The binder covers a surface of the target, a zinc-binding dehydrogenase from Bacillales, made up of a short β-strand, an adjoining loop with exposed hydrophobic side chains, and a polar, partly acidic rim. The binder is a 113-residue nanobody (VHH). All structures and binding changes described here are computational predictions that no measurement has confirmed.

Target sequence, possibly a single domain: FTAALSIFELEKYGMNIKSQPEILVSGATGGVGSVAIQILRKIGYENITAIVRKEKQIEIAKELGAKQVIIIEDDNKPLKKGIFDYFLDTVGNNV

Starting binder sequence: QVQLQESGGGLVQAGGSLRLSCAASGNISINDLMGWYRQAPGKEREFVAAIFPSDRLRYADSVKGRFTISRDNAKNTVYLQMNSLKPEDTAVYYCASIVNGYWGQGTQVTVSS

Backbone model:
Amino acid sequence: FTAALSIFELEKYGMNIKSQPEILVSGATGGVGSVAIQILRKIGYENITAIVRKEKQIEIAKELGAKQVIIIEDDNKPLKKGIFDYFLDTVGNNV
Amino acid sequence: QVQLQESGGGLVQAGGSLRLSCAASGNISINDLMGWYRQAPGKEREFVAAIFPSDRLRYADSVKGRFTISRDNAKNTVYLQMNSLKPEDTAVYYCASIVNGYWGQGTQVTVSS
Repeated sequence: FTAALSIFELEKYGMNIKSQPEILVSGATGGVGSVAIQILRKIGYENITAIVRKEKQIEIAKELGAKQVIIIEDDNKPLKKGIFDYFLDTVGNNV
Repeated sequence: QVQLQESGGGLVQAGGSLRLSCAASGNISINDLMGWYRQAPGKEREFVAAIFPSDRLRYADSVKGRFTISRDNAKNTVYLQMNSLKPEDTAVYYCASIVNGYWGQGTQVTVSS
């Protein structure tokens, strides 16, 4: 499992840059998540939301290409993941 | 300091309308992913609506077609237009900066039969 393979699979199942979908990436400053954001931006996806655990990671995730960054330190949530078109979960997967 | 201030709540008859406002201040930009949540007495806070930086809109199924989220960047304000209100919509409504993890103080909406 790699970031590239996960993105390729999403594109095989309908994700495409033409629709500019809302994409959520967990673990955005981890090894797989950071590469995933960079690949998505290189392909041309613009609406990338990164999940990070710490405030200091916000600027890192934005530099990688995330349009916006959500901090999740625990289960305290205004976030509802189902509002996104695609969720690339790098924390729950063996990447 | 208050970073998100909701207003526009009140008592309204079933079938009526209200427009809630959420004024953001300080470091909060309403161009980020913003949302509205609500909490009825004895229930958990639930998602109502969201607006993305792309201007994409999302709604809970229970309010779809009746509520409209919007924003006015010049006023740094997010709105929730609530039409065809039902008693089941009675709740404290919270504005949220989803990316910053901030909640407003809430505004009470009460819909009477």

Numbering is sequential along each chain and follows no antibody scheme. In the starting complex, binder L33, F47 and F52 gather around target I83, while binder Y37, A96, I98 and W103 surround target P78. CDR2 faces the rim at target E22 and D85, and binder V99 lies against target I70 in the strand. Each design makes substitutions in the running best, initially the starting binder, and is compared with it.

## Design 1: positions 54 and 58

With S54→N + R58→Y in place, the binder is predicted to bind much worse. In CDR2, S54 hydrogen-bonds to target E22, and R58 engages both the backbone of target I83 and the charge of D85. Tyrosine cannot replace that salt bridge, but the complex is too uncertain to show what either new residue does.

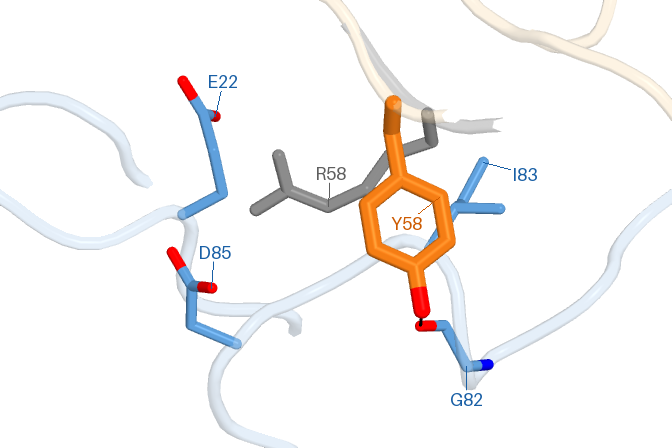
R58→Y near target E22, I83 and D85, with the old side chain in gray, the new one in orange and target residues in blue. The close-ups each come from a single predicted structure, whose polar contacts are dashed; the text goes by what most predictions agree on, which may be fewer bonds.

## Design 2: positions 56 and 99

For R56→K + V99→T, the prediction is improved binding. In CDR2, K56 keeps the hydrogen bonds to the backbone of target S19 and Q20, gives up the salt bridge to D85 and rests against E22. In CDR3, threonine retains valine's branched shape and its contact with target I70, while adding a hydrogen bond to Q68. Either change could contribute, and both carry forward in the new running best.

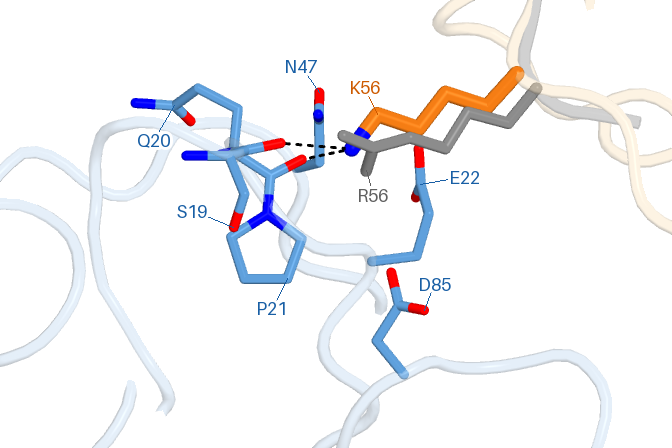
R56→K beside target S19, Q20, E22 and D85.

## Design 3: positions 54 and 99

As a result of S54→Y + T99→L, predicted affinity drops sharply. Both substitutions enlarge small side chains that hydrogen-bond to the target, at E22 and Q68 respectively. Crowding is possible, but no reliable placement of the binder emerges to support it.

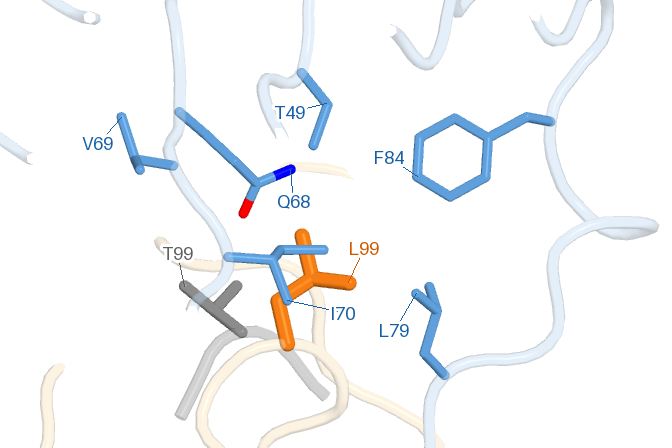
T99→L laid onto the earlier design's pose, near target Q68, V69 and I70.

## Design 4: positions 33 and 98

If the binder undergoes L33→T + I98→M, the complex is expected to form less readily. In CDR1, T33 adds a hydrogen bond to target Q68 but abandons leucine's contacts with I83 and F84. M98 in CDR3 moves from target P78 and L79 to I83. Poorer coverage of this hydrophobic patch probably outweighs the added polar contact.

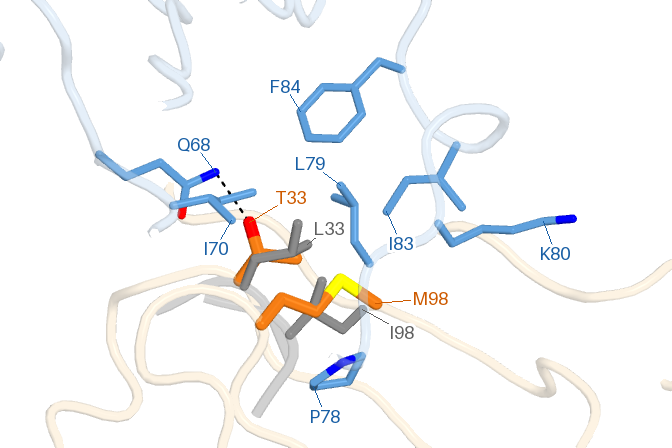
L33→T + I98→M among target Q68, P78, L79, I83 and F84.

## Design 5: positions 52 and 58

With F52→K + R58→Q, modelled binding is far weaker, and the binder's position is unresolved. The ring of F52 normally lies against target E22, I83 and F84. Lysine puts a charge at that largely hydrophobic spot, while glutamine removes the charge that pairs with target D85, so either could be responsible.

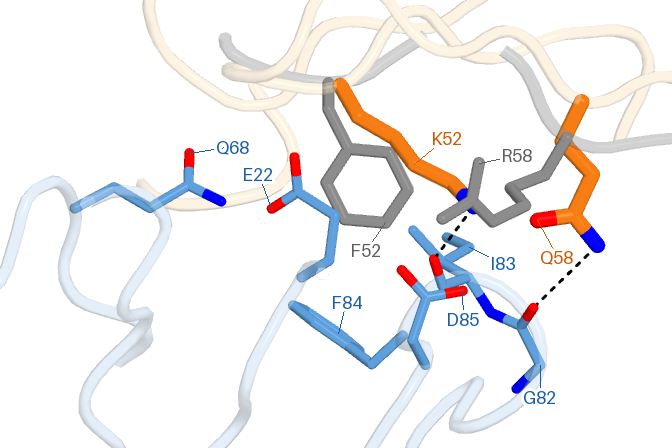
F52→K + R58→Q near target E22, I83, F84 and D85.

## Design 6: positions 54 and 99

The computed result for S54→H + T99→S is severely impaired binding. H54 still hydrogen-bonds to target E22, so that bond alone is evidently not enough. S99 pairs its backbone with target I71 but loses threonine's contacts with Q68 and I70. Binder L33 also loses its backbone bond to target Q68, and binder A96 leaves target P78, suggesting a wider disturbance.

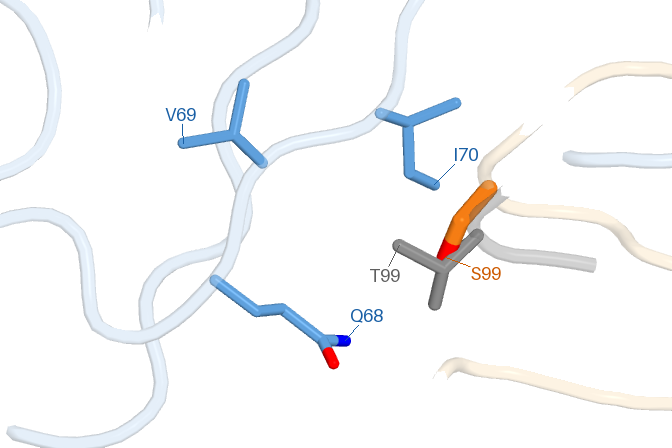
T99→S against target Q68, V69 and I70.

## Design 7: positions 53 and 99

Following P53→A + T99→V, predicted affinity is essentially unchanged. Alanine frees a backbone NH that proline lacks, and A53 in CDR2 makes a backbone hydrogen bond to target Q68 while touching K67. V99 loses the hydroxyl's bond to Q68 but lies along target V69 and I70 and pairs its backbone with I71. These exchanges may balance, and the running best stays as it is.

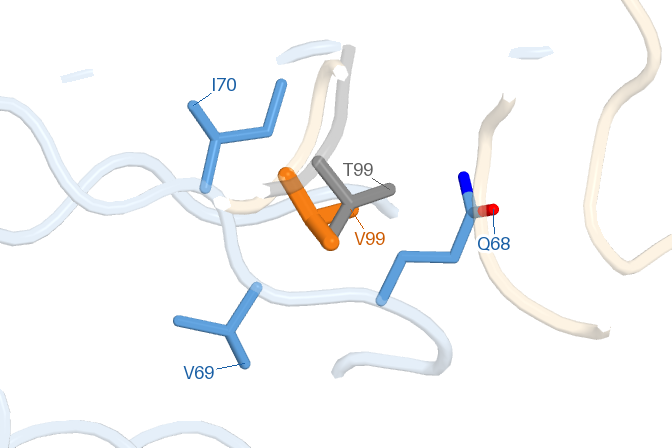
T99→V against target Q68, V69 and I70.

## Design 8: positions 54 and 97

If the binder takes S54→T + S97→L, the complex is expected to form far less readily. T54 loses the hydrogen bond to target E22 and only grazes its surroundings. In CDR3, serine's faint contact with target P78 gives way to a leucine with no lasting partner. As in design 6, binder L33 loses its bond to target Q68 and binder A96 leaves P78, which hints that even an added methyl group at 54 can unsettle the fit.

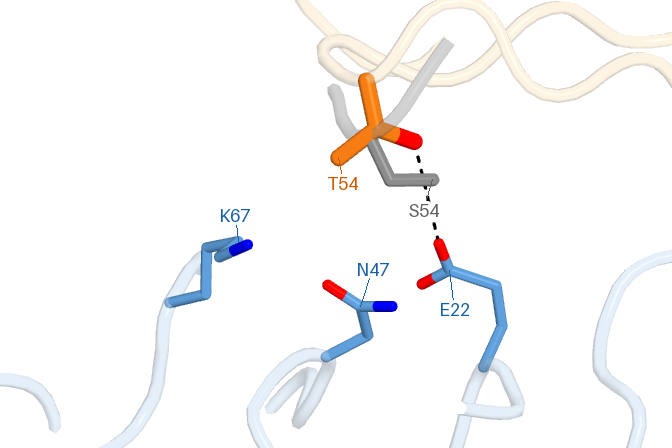
S54→T near target E22, N47 and K67.

## Design 9: positions 33 and 54

With L33→F + S54→E in place, the binder is predicted to bind worse. F33 keeps target I83 and F84 covered and reaches I70, but loses the backbone bond to Q68. E54 no longer bonds to target E22, as expected of two acidic side chains, and only brushes K67. Binder Y37 and K56 also lose their bonds to the target backbone, which the extra hydrophobic contact apparently does not offset.

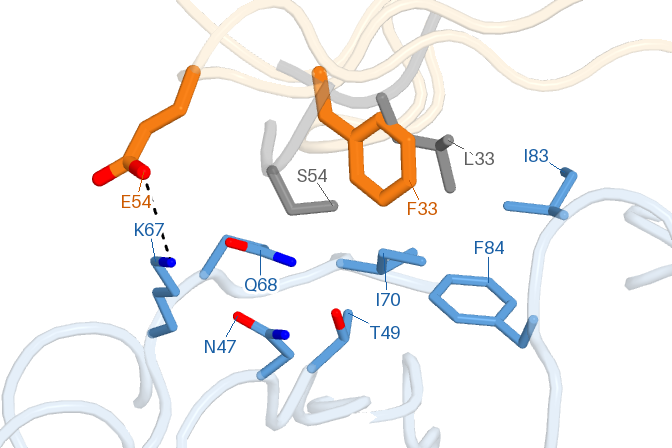
L33→F + S54→E near target K67, Q68, I70, I83 and F84.

## Design 10: positions 33 and 53

For L33→Q + P53→N, the prediction is greatly impaired binding, with no dependable arrangement of the complex. Glutamine introduces a polar amide where leucine covers target I83 and F84, and asparagine replaces the rigid proline beside target Q68. The first change fits the pattern of design 4, although its effect is not isolated.

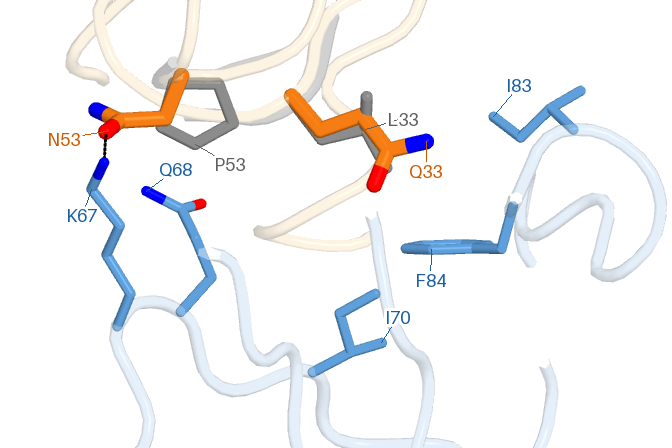
L33→Q + P53→N near target K67, Q68, I83 and F84.

## Design 11: positions 32 and 100

As a result of D32→Y + N100→R, the binder gains predicted affinity. Both original residues are nearly idle at the interface. Y32 in CDR1 now lies against target Q68 and hydrogen-bonds to K62, while R100 in CDR3 runs along target I71 to a salt bridge with E55. Binder T99 trades its bond to Q68 for contact with V69 and backbone pairing with I71. The longer side chains appear to extend the interface onto a neighbouring helix, and both carry forward in the new running best.

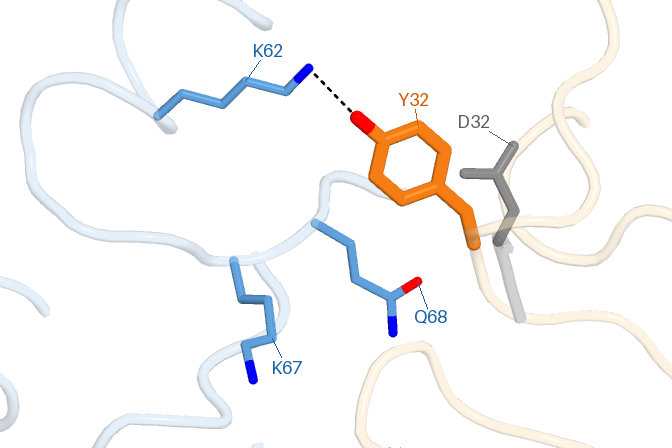
D32→Y beside target K62, K67 and Q68.

## Design 12: positions 54 and 97

If the binder undergoes S54→N + S97→Y, the complex is predicted to form much less readily. N54 bonds to target Q68 instead of E22, and Y97 finds no stable contact. The binder shifts on the target, detaching Y32 from K62 and Q68 and breaking the backbone bond of L33. New hydrophobic contacts elsewhere do not seem to compensate.

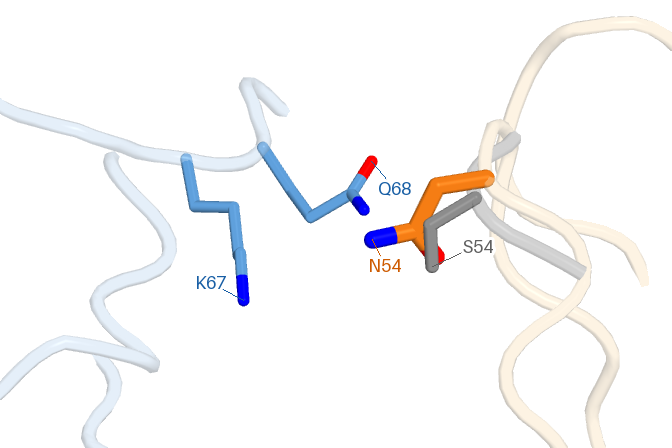
S54→N near target K67 and Q68, with the old binder laid onto the new pose.

## Design 13: positions 58 and 101

With R58→S + G101→K, modelled binding is much weaker. In CDR3, K101 forms a salt bridge with target E73 that glycine cannot make. S58 still touches target I83 but loses the bond to its backbone and the salt bridge to D85, which binder K56 takes over. The binder moves and Y32 loses its contacts, suggesting that R58, G101 or both help set its orientation.

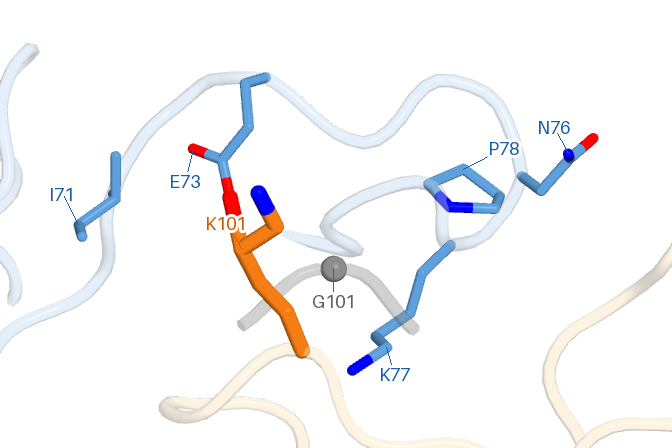
G101→K near target E73, N76 and P78.

## Design 14: positions 53 and 54

The computed outcome of P53→H + S54→K is strongly impaired binding. Larger residues replace the proline against target K67 and Q68 and the serine bonded to E22. Lysine might be expected to suit that glutamate, but the complex is too poorly defined to show any pairing or to explain the loss.

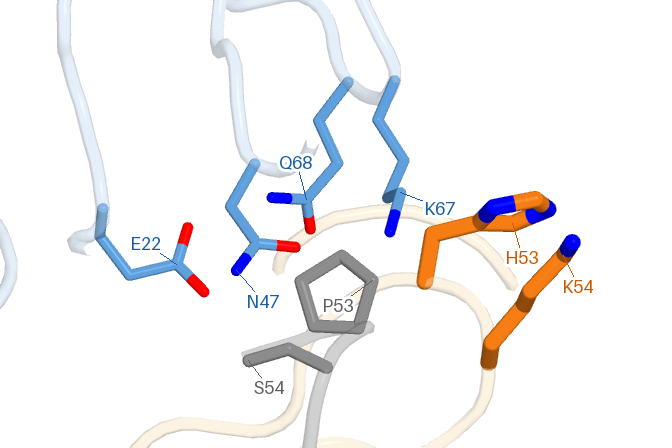
P53→H + S54→K near target E22, K67 and Q68.

## Design 15: positions 96 and 100

Following A96→R + R100→K, predicted affinity falls. R96 replaces alanine's nonpolar contact with target P78 by a hydrogen bond to its backbone. K100 keeps the positive charge yet holds neither target E55 nor I71, perhaps because lysine is shorter and lacks arginine's broad guanidinium group. Binder Y32 also disengages, so the loss cannot be assigned to one position.

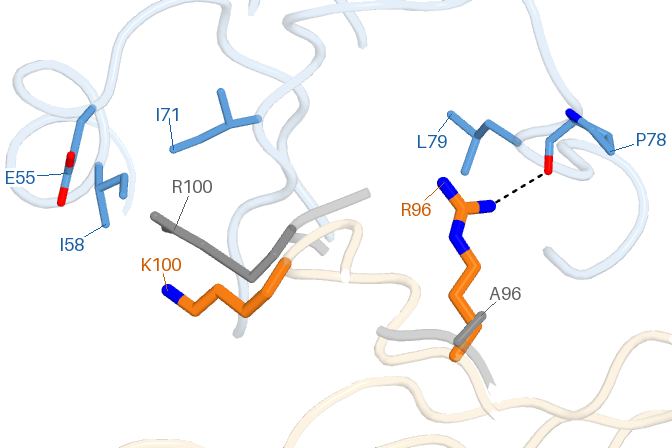
A96→R + R100→K near target E55, I71 and P78.

## Design 16: positions 53 and 56

If the binder takes P53→A + K56→R, the complex is expected to form about as readily. A53 again adds a backbone bond to target Q68. R56 keeps lysine's contacts and adds salt bridges to target E22 and D85, while binder I98 and W103 lose contacts with target N76 and K77 respectively. The running best is retained. Designs 7 and 16 each reverse one half of design 2 alongside P53→A, leaving the source of that earlier gain unresolved.

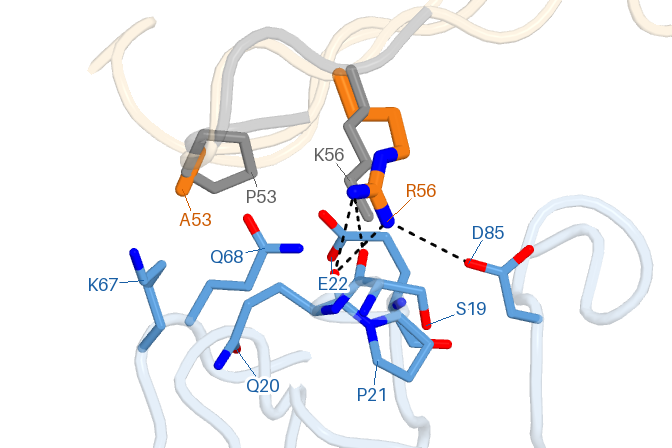
P53→A + K56→R near target S19, Q20, E22, Q68 and D85.

## Design 17: positions 58 and 99

With R58→S + T99→S in place, the binder is predicted to bind far worse. S58 retains only a marginal contact with target I83, and binder K56 turns to target D85 at the expense of its bonds to S19 and Q20. S99 keeps the backbone pairing with target I71 but no longer covers V69 and I70. The shorter side chains probably loosen both CDR2 and CDR3.

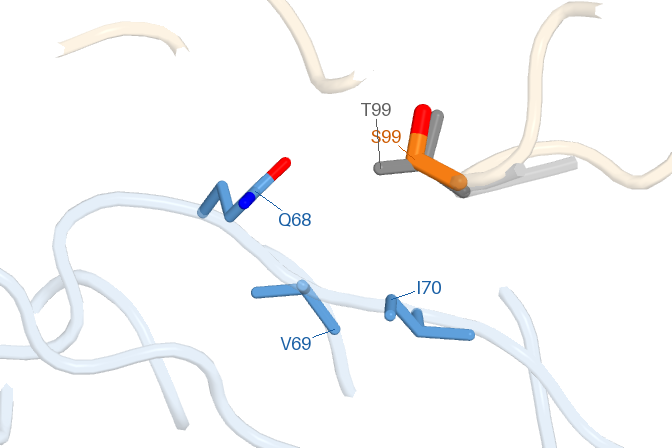
T99→S beside target Q68, V69 and I70.

## Design 18: positions 32 and 99

For Y32→K + T99→A, the prediction is impaired binding. K32 places a positive charge near target K62, where tyrosine makes a hydrogen bond, and gives up the contact with Q68. A99 only skims the strand that threonine holds from V69 to I71. Charge repulsion and lost packing are both plausible causes.

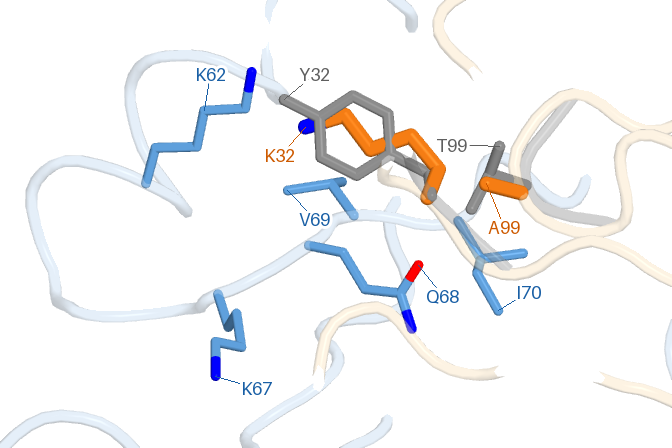
Y32→K + T99→A near target K62, Q68, V69 and I70.

## Design 19: positions 96 and 99

As a result of A96→W + T99→Y, much predicted affinity is lost. W96 contacts target L79 in place of P78, and Y99 makes no persistent contact with the target. Binder Y32 loses its bond to target K62, and binder L33 and R58 no longer rest on I83. The large rings probably do not fit where the smaller residues sit.

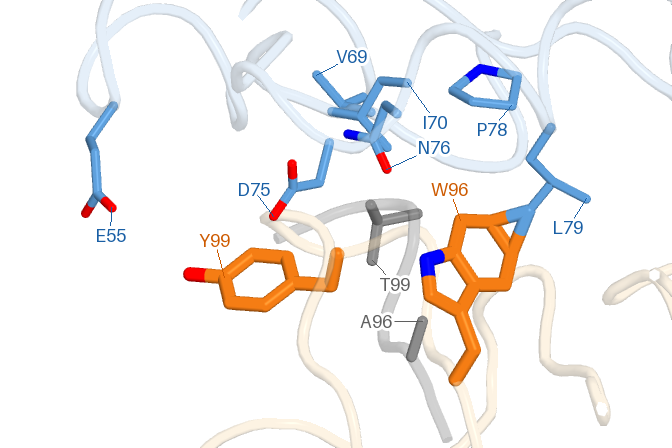
A96→W + T99→Y near target V69, I70, P78 and L79.

## What the predictions favor

The best design overall is design 11, which carries D32→Y + R56→K + V99→T + N100→R. It is predicted to bind far better than the starting binder, with moderate confidence in the modelled interface.

Final binder sequence: QVQLQESGGGLVQAGGSLRLSCAASGNISINYLMGWYRQAPGKEREFVAAIFPSDKLRYADSVKGRFTISRDNAKNTVYLQMNSLKPEDTAVYYCASITRGYWGQGTQVTVSS

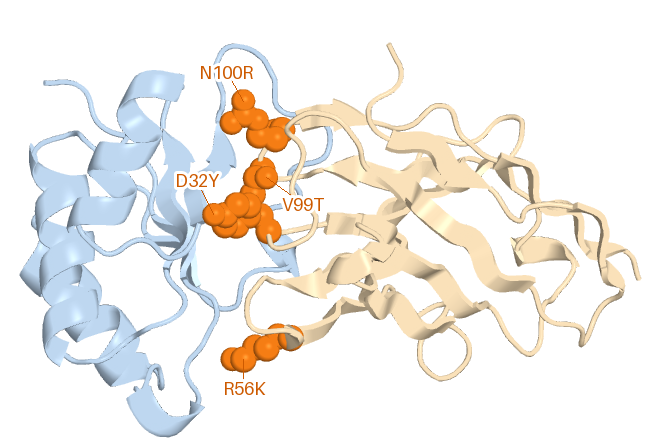
The whole final complex, with the target in pale blue, the binder in pale orange and the side chains that differ from the start as orange spheres.

Because every design changes two positions, preferences at single positions remain inferences. The predictions favor a hydrophobic centre, with binder L33, F47 and F52 around target I83 and F84, and binder Y37, a small A96, I98 and W103 around target P78. Along the target strand from V69 to I71, they favor a compact β-branched residue, threonine or valine, at binder position 99.

At the rim, they favor binder S54 facing target E22 and binder R58 bridging target I83 and D85, as every design replacing either has weaker predicted binding. Binder position 56 appears to accept lysine or arginine, and position 53 proline or alanine. Binder Y32 and R100 together extend the interface to target K62 and E55.

The changes to avoid are polar side chains in the hydrophobic centre, anything larger than serine at binder position 54, bulky residues at 96, 97 or 99, truncation at 58 or 99, and a positive charge facing target K62. An added hydrogen bond or salt bridge tends not to improve predicted binding when established contacts are lost with it.